Researcher: The target is a lipocalin-like domain-containing protein from Dyadobacter: MKKVISLISFTLLFGLTAFQCSDSDAEGEQRLCCAMPPCSDVASLSGTWRLVAYQNNVSGILDSDPDIEGRGVVFTFTDSGKDGKINGHTVANEIEGAYTISSACGLTIDTFGGTKVGEPGWSGKAWLASGATGSYKRNGNQLVLGFQNGEYRMIFKKQ

The starting nanobody, numbered sequentially rather than by an antibody scheme, is: QLQLVESGGGLVQAGGSLRLSCTASGFSFVMGWFRQGPGKEREFVASIRWISGKTYYADSVKGRFTISRDNAKNTLYLQMNSLKSEDTAVYYCAAITRAYYPSPTREESFDYWGKGTRVTVSS

Modelled complex:
Amino acid sequence: MKKVISLISFTLLFGLTAFQCSDSDAEGEQRLCCAMPPCSDVASLSGTWRLVAYQNNVSGILDSDPDIEGRGVVFTFTDSGKDGKINGHTVANEIEGAYTISSACGLTIDTFGGTKVGEPGWSGKAWLASGATGSYKRNGNQLVLGFQNGEYRMIFKKQ
Amino acid sequence: QLQLVESGGGLVQAGGSLRLSCTASGFSFVMGWFRQGPGKEREFVASIRWISGKTYYADSVKGRFTISRDNAKNTLYLQMNSLKSEDTAVYYCAAITRAYYPSPTREESFDYWGKGTRVTVSS
């Protein structure tokens, strides 16, 4: 019996998924409960996304936007094929960058830069590093970015 | 180490047009044009954020000048139309290579400069 499907379909309304293996079947059978969900529902980051929170990769603790009514951190991603551009702003600054996407939801930030005036600490953590490699996960109106050796992942909602 | 080489300056009559070019030897986040007229301080003319293509213009040139770039050639352009005698200056190509900079229009943000090309607008 594959119990994971009923649990996933009802308990996780926000599209957060985890694979589960409830038993070990004999060879030759596909384990639906151990199947990794698709890393993304589309192979594209395109869209305008507002940063909601950073999530610590170890503890799972959320560091949420302290001013949800404010200007916020909003990135517009625009990709064609594997190459993309980032435009947008943090709370205090204008930013731009370029990225490359690859198989298995791979992501490389090729360049990232912008203005740098005074900025709230939460917003400052949103600055991406040129050359950073990581992954993306897009489910409906949620986008999650994670980078190798990063302490946290970035959780965005579609605007 | 970034090299910026301007070209296209010259003598032109008022009301005429001129196109300046600047070839860069490498990547920068912002490229732009500044100018220095006789007896004047160097002033901002126009700039473009290289990745996005977002442009900025001094008020004195809006509607007359158009900044553009060719990513493949690492070349910046300034199309100058409806030229006036006040546009007479040495025009400098400039670049911001640092990922973080105070402003895309302030001289202090630009860390590399060309040698300049002279534009003379006669009446």
């Amino acid at each position: 019996m594959k119990k994971v499907i009923s649990l996933i379909s009802f308990t996780l309304l926000f599209g957060l998924t985890a694979f589960q293996c409830s038993d070990s079947d004999a060879e030759g059978e596909q384990r639906l409960c151990c199947a990794m969900p698709p890393c993304s529902d589309v192979a594209s980051l395109s869209g305008t996304w507002r940063l909601v929170a950073y999530q610590n990769n170890v503890s799972g603790i959320l560091d949420s936007d302290p001013d949800i009514e404010g200007r916020g951190v909003v990135f517009t991603f625009t990709d064609s094929g594997k190459d993309g551009k980032i435009n947008g702003h943090t709370v205090a600054n204008e930013i731009e960058g370029a990225y490359t996407i690859s198989s298995a939801c791979g992501l490389t930030i090729d360049t990232f830069g912008g203005t740098k005036v005074g900025e709230p600490g939460w917003s400052g953590k949103a600055w991406l590093a040129s050359g950073a490699t990581g992954s993306y996960k897009r489910n409906g109106n949620q986008l999650v970015l994670g980078f190798q050796n990063g302490e946290y992942r970035m959780i965005f909602k579609k605007q | 180490q970034l090299q910026l080489v301007e070209s296209g300056g010259g003598l032109v009559q008022a009301g005429g047009s001129l196109r300046l070019s600047c070839t860069a030897s490498g990547f920068s986040f912002v490229m732009g044009w500044f100018r220095q007229g006789p007896g004047k301080e160097r002033e901002f003319v126009a700039s473009i954020r290289w990745i996005s293509g977002k442009t900025y213009y001094a008020d004195s040139v809006k509607g007359r000048f158009t900044i553009s770039r060719d990513n493949a050639k690492n070349t910046l352009y300034l199309q100058m139309n409806s030229l006036k005698s006040e546009d007479t200056a040495v025009y400098y190509c400039a670049a911001i290579t640092r990922a973080y900079y105070p402003s895309p229009t302030r001289e202090e943000s630009f860390d590399y400069w060309g040698k300049g090309t002279r534009v003379t607008v006669s009446s």

Modeller: All structures and binding changes here are predicted, not measured.

Researcher: Binder Ile51 rests against target Lys85, Glu96 and Gly97. How do you rate Ile51 to His?

Modeller: Harmful, most likely. No reliable pose emerges, but a polar ring may fit this patch less well than an aliphatic chain.

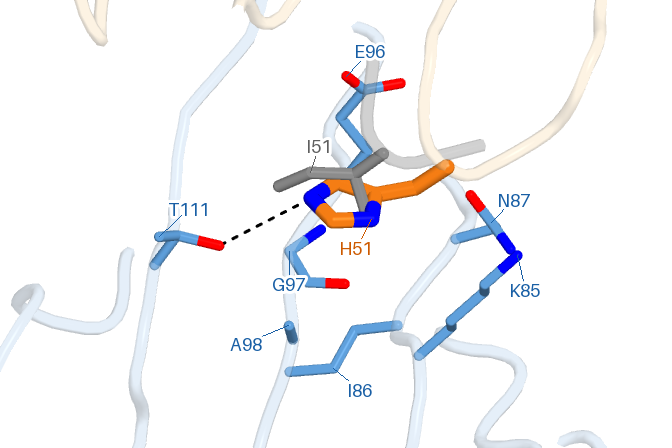
Ile51 to His, with the old side chain gray, the new orange, and target residues including Lys85, Glu96 and Gly97 blue. Dashes in these pictures mark polar contacts in a single prediction; the text counts only contacts that most of the models share.

Researcher: Binder Phe29 touches target Phe112 and Gly113. Does Phe29 to Ile, with Ile51 to Ala, improve, impair or maintain binding?

Modeller: It likely impairs it severely, leaving the pose uncertain. Both side chains shrink, so lost packing at either could be responsible.

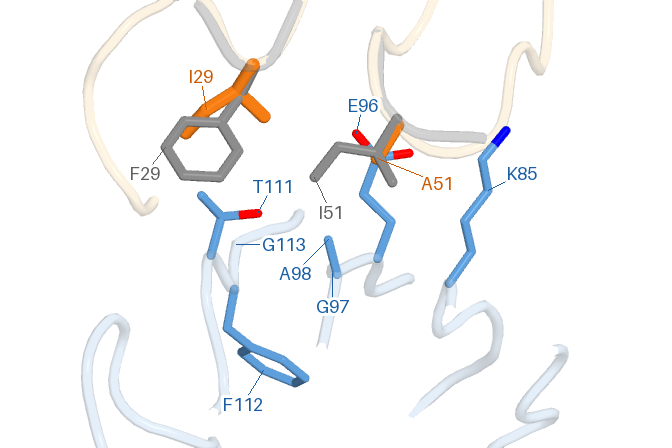
Phe29 to Ile and Ile51 to Ala, overlaid on the earlier pose near target Glu96 and Phe112.

Researcher: Binder Ala99 shares a backbone hydrogen bond with target Gly114. Verdict on Ala99 to Asn?

Modeller: Predicted neutral, so alanine stays. Asparagine keeps that bond and adds others to target Ser130 and the Phe112 backbone, perhaps only repaying the cost of shedding water.

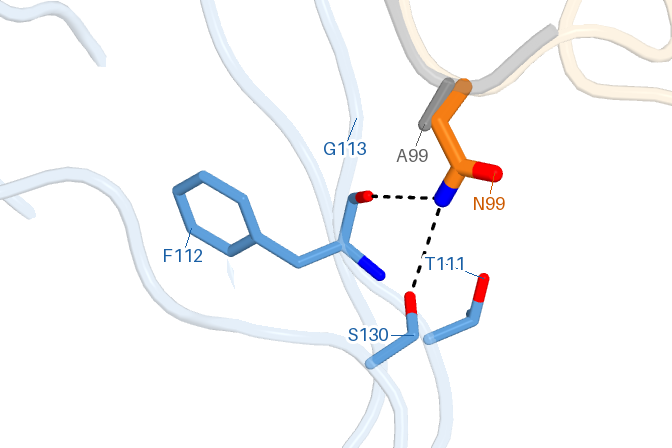
Ala99 to Asn, with target Phe112 and Ser130.

Researcher: Binder Tyr101 lies against target Gly114 and Thr115, bonding backbone to backbone with Gly114 and Lys116. Is Tyr101 to Gln neutral?

Modeller: No, it is predicted to be very detrimental. There is no dependable pose. Glutamine offers the same backbone groups, which suggests the ring matters.

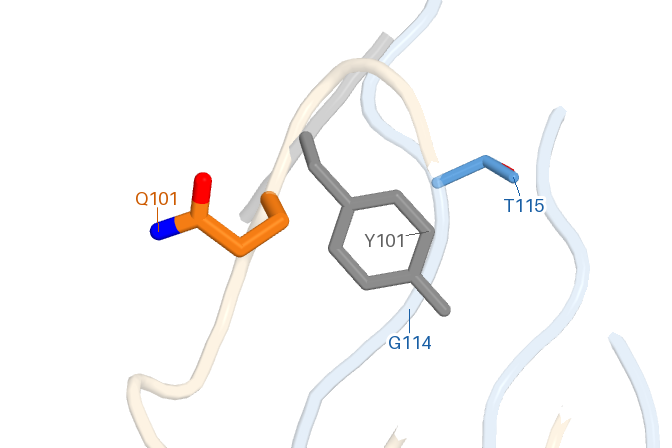
Tyr101 to Gln, with target Gly114 and Thr115.

Researcher: At that same contact, does the Tyr101 to Arg mutant bind more tightly than the baseline?

Modeller: No; predicted binding is far weaker, with the pose unresolved. A flexible, charged chain probably cannot replace a ring lying against glycine's exposed backbone.

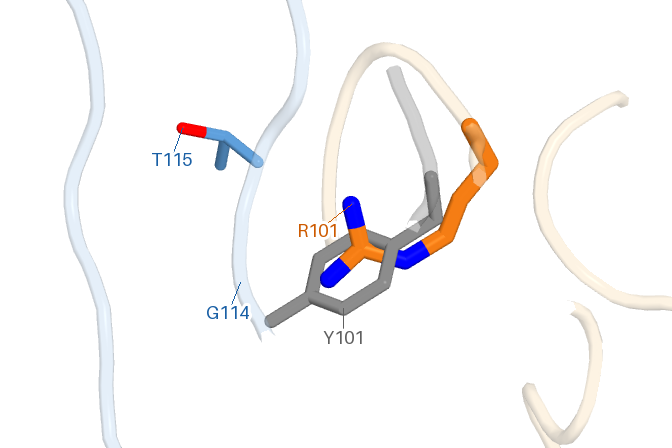
Tyr101 to Arg, overlaid on the earlier pose near target Gly114 and Thr115.

Researcher: Binder Ser52 touches target Asn87 and hydrogen-bonds to Glu96 through both backbone and side chain. How should Ser52 to Lys rank?

Modeller: Far below the baseline in predicted binding. The binder cannot be placed reliably; lysine may be too long here, or repelled by target Lys85.

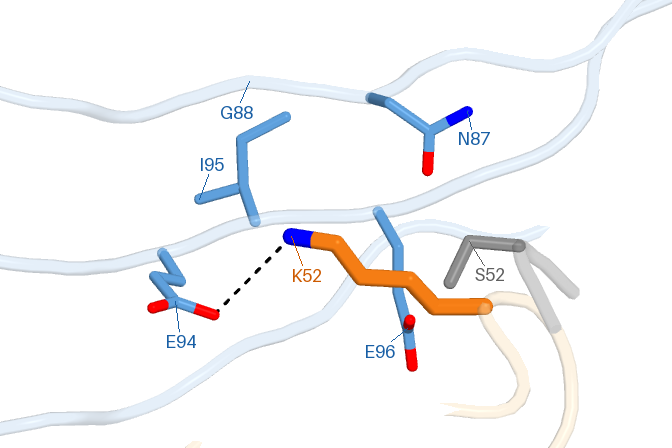
Ser52 to Lys, with target Asn87 and Glu96.

Researcher: Binder Arg49 forms a salt bridge with target Glu96 and bonds to the Ile95 backbone. Rate Arg49 to His together with Tyr101 to Asn, at the target Gly114 contact.

Modeller: Very harmful, most likely, with no trustworthy pose. Losing the tyrosine ring could be enough, so histidine's share is unknown.

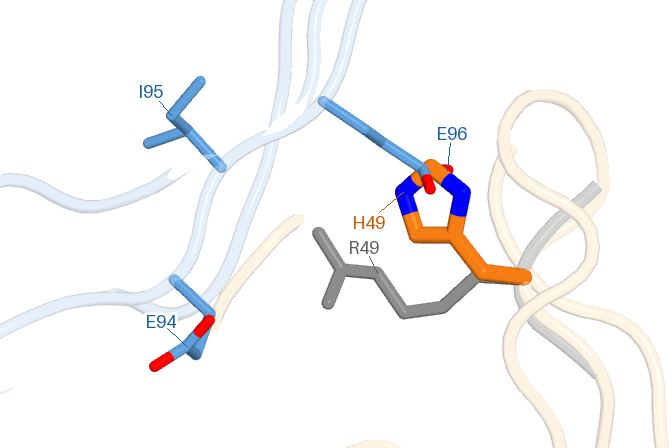
Arg49 to His, overlaid on the earlier pose near target Ile95 and Glu96.

Researcher: Binder Tyr100 contacts target Lys116 and Trp127, next to the backbone bond at position 99. Estimate the effect of Ala99 to Ser with Tyr100 to Met.

Modeller: The pair likely improves binding and becomes the baseline. Both residues keep the same partners, so contacts don't explain the gain. Flexible methionine might fit more snugly, but neither substitution can be credited alone.

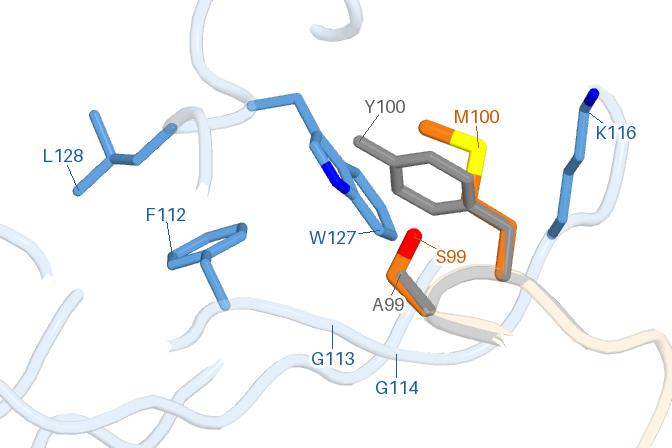
Ala99 to Ser and Tyr100 to Met, with target Gly114, Lys116 and Trp127.

Researcher: In this baseline, binder Arg49 forms salt bridges with target Glu94 and Glu96. Verdict on Arg49 to Thr?

Modeller: Predicted beneficial, and carried forward. Threonine trades both bridges for a hydrogen bond to Glu96. Immobilizing and desolvating arginine may have cost more than the charge pairing returned.

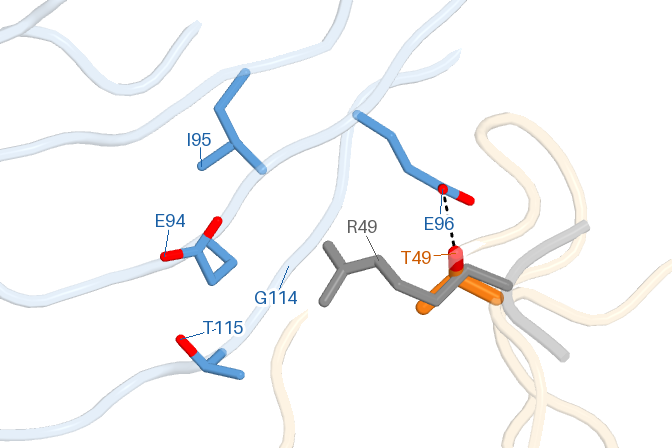
Arg49 to Thr, with target Glu94 and Glu96.

Researcher: Back at the ring against target Gly114 and Thr115, is Tyr101 to Phe neutral?

Modeller: No, it is modelled as detrimental. The packing and backbone bonds persist, so the hydroxyl seems to contribute something these contacts don't reveal.

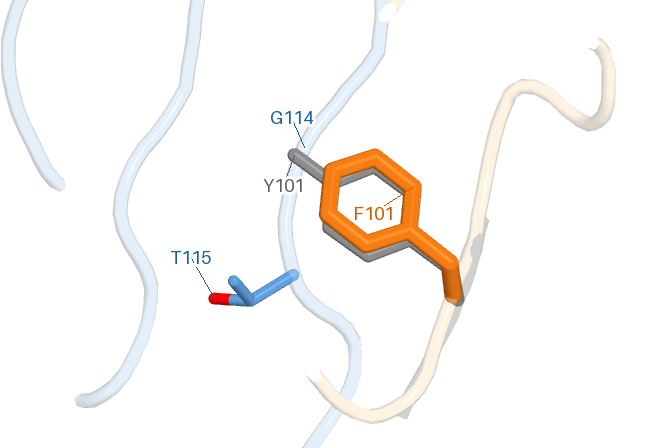
Tyr101 to Phe, with target Gly114 and Thr115.

Researcher: Binder Trp50 only grazes target Glu96. Does the Trp50 to Ser mutant bind more tightly?

Modeller: No, predicted binding is essentially unchanged, and tryptophan stays. Serine's contact is equally faint, suggesting this side chain contributes little.

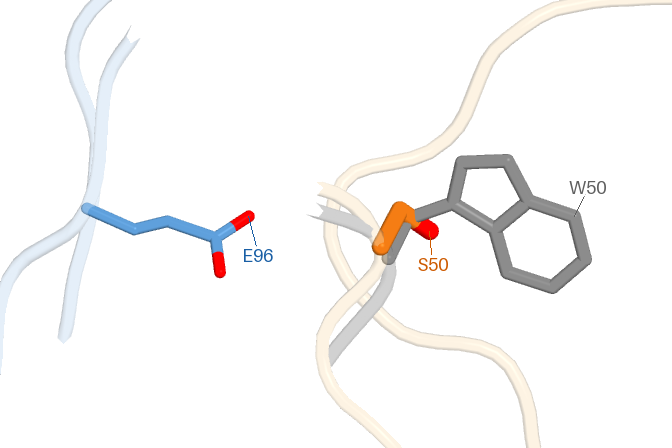
Trp50 to Ser, with target Glu96.

Researcher: Binder Ser52 still hydrogen-bonds to target Glu96. Where does Ser52 to Ile rank?

Modeller: Above the baseline in predicted binding, and it is kept. Isoleucine loses the hydroxyl's bond but retains the backbone one, and nestles against target Lys85, Ile86, Asn87 and Glu96. Binder Phe27 and Phe29 now reach target Thr111, and binder Trp50 gains a backbone bond to Glu96. The branched, nonpolar chain probably seats the binder better across these strands.

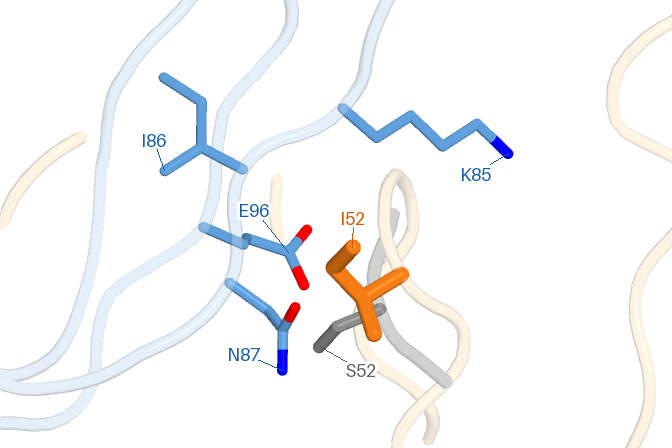
Ser52 to Ile, with target Lys85, Ile86, Asn87 and Glu96.

Researcher: Rate Ile52 to Asp, on that patch, combined with Tyr101 to Arg, beside target Gly114.

Modeller: Very harmful, most likely, and no pose is convincing. Aspartate might repel target Glu96, but the arginine substitution was already damaging alone.

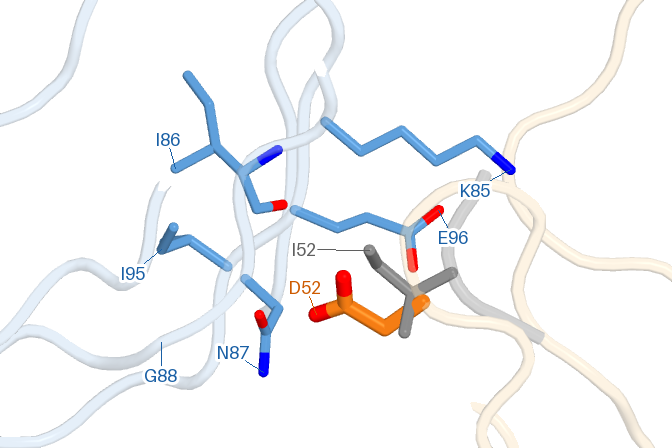
Ile52 to Asp, overlaid on the earlier pose near target Asn87 and Glu96.

Researcher: Binder Phe29 now spans target Thr111, Phe112 and Gly113. Does Phe29 to Leu improve, impair or maintain binding?

Modeller: It likely impairs it greatly. Leucine reaches only Gly113, and binder Trp50 loses its backbone bond. New packing of binder Thr49 against target Glu96, and binder Ile51 against target Ala98, apparently cannot replace the broad ring.

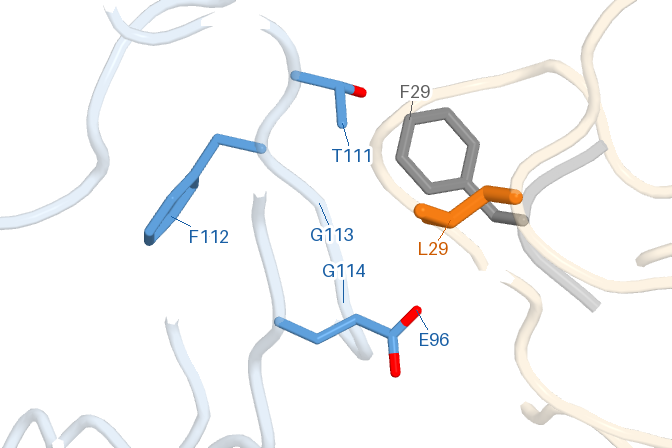
Phe29 to Leu, with target Thr111, Phe112 and Gly113.

Researcher: Binder Ile52 covers target Lys85 through Asn87, plus Glu96. Verdict on Ile52 to Gln?

Modeller: Strongly detrimental, by prediction. Glutamine keeps Asn87 and Glu96 but loses Lys85 and Ile86, while binder Phe27, Phe29 and Ile51 all leave target Thr111. Nonpolar packing here seems to support the wider interface.

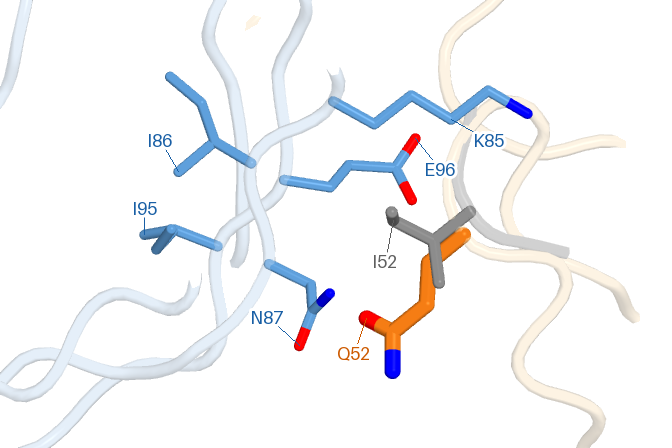
Ile52 to Gln, with target Lys85, Ile86, Asn87 and Glu96.

Researcher: Binder Thr49 bonds to target Glu96, and binder Ser99 to the target Gly114 backbone. Is Thr49 to Arg with Ser99 to Gly neutral?

Modeller: No, it is expected to be very detrimental. The binder shifts: arginine finds no lasting partner, and glycine merely brushes target Trp127. Binder Phe27 and Phe29 lose target Thr111, and binder Trp50 loses its backbone bond. Glycine may loosen the loop, but arginine was already the less favored choice at 49, so the blame can't be divided.

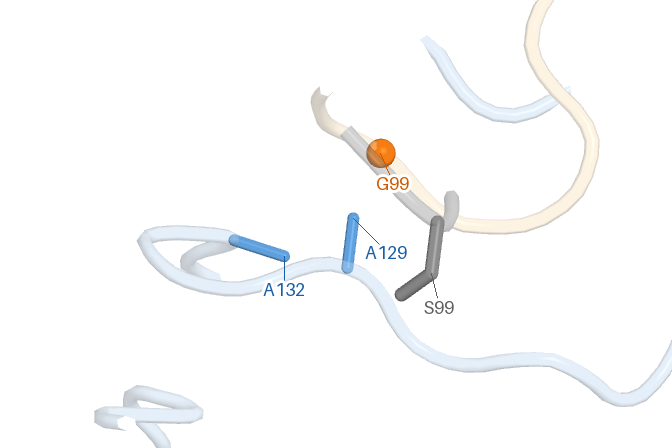
Ser99 to Gly, with the old binder overlaid on the new pose near target Ala129 and Ala132.

Researcher: Which design is best overall?

Modeller: The one carrying Arg49 to Thr, Ser52 to Ile, Ala99 to Ser and Tyr100 to Met. Its interface is confidently modelled, and its predicted binding is far better than the start's: QLQLVESGGGLVQAGGSLRLSCTASGFSFVMGWFRQGPGKEREFVASITWIIGKTYYADSVKGRFTISRDNAKNTLYLQMNSLKSEDTAVYYCAAITRSMYPSPTREESFDYWGKGTRVTVSS

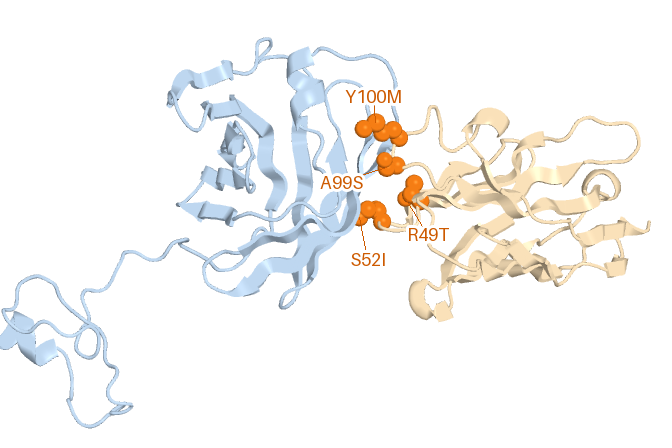
The final complex, with the target pale blue, the binder pale orange and the changed side chains as orange spheres.

Researcher: What does this target want from a binder?

Modeller: The predictions favor aliphatic packing by binder Ile51 and Ile52 across the target strands bearing Lys85 and Glu96, with a small hydrogen-bonding threonine at 49. They favor rings against the target's Thr111 to Thr115 stretch: phenylalanine at 29 and tyrosine, hydroxyl included, at 101. Binder Ser99 and Met100 are favored as a pair, holding the backbone bond to target Gly114 and the packing against Lys116 and Trp127.

They argue against removing those rings, histidine at 51, and long polar or charged chains at 52. Extra hydrogen bonds or salt bridges alone do not assure better predicted binding; close fit appears to matter more.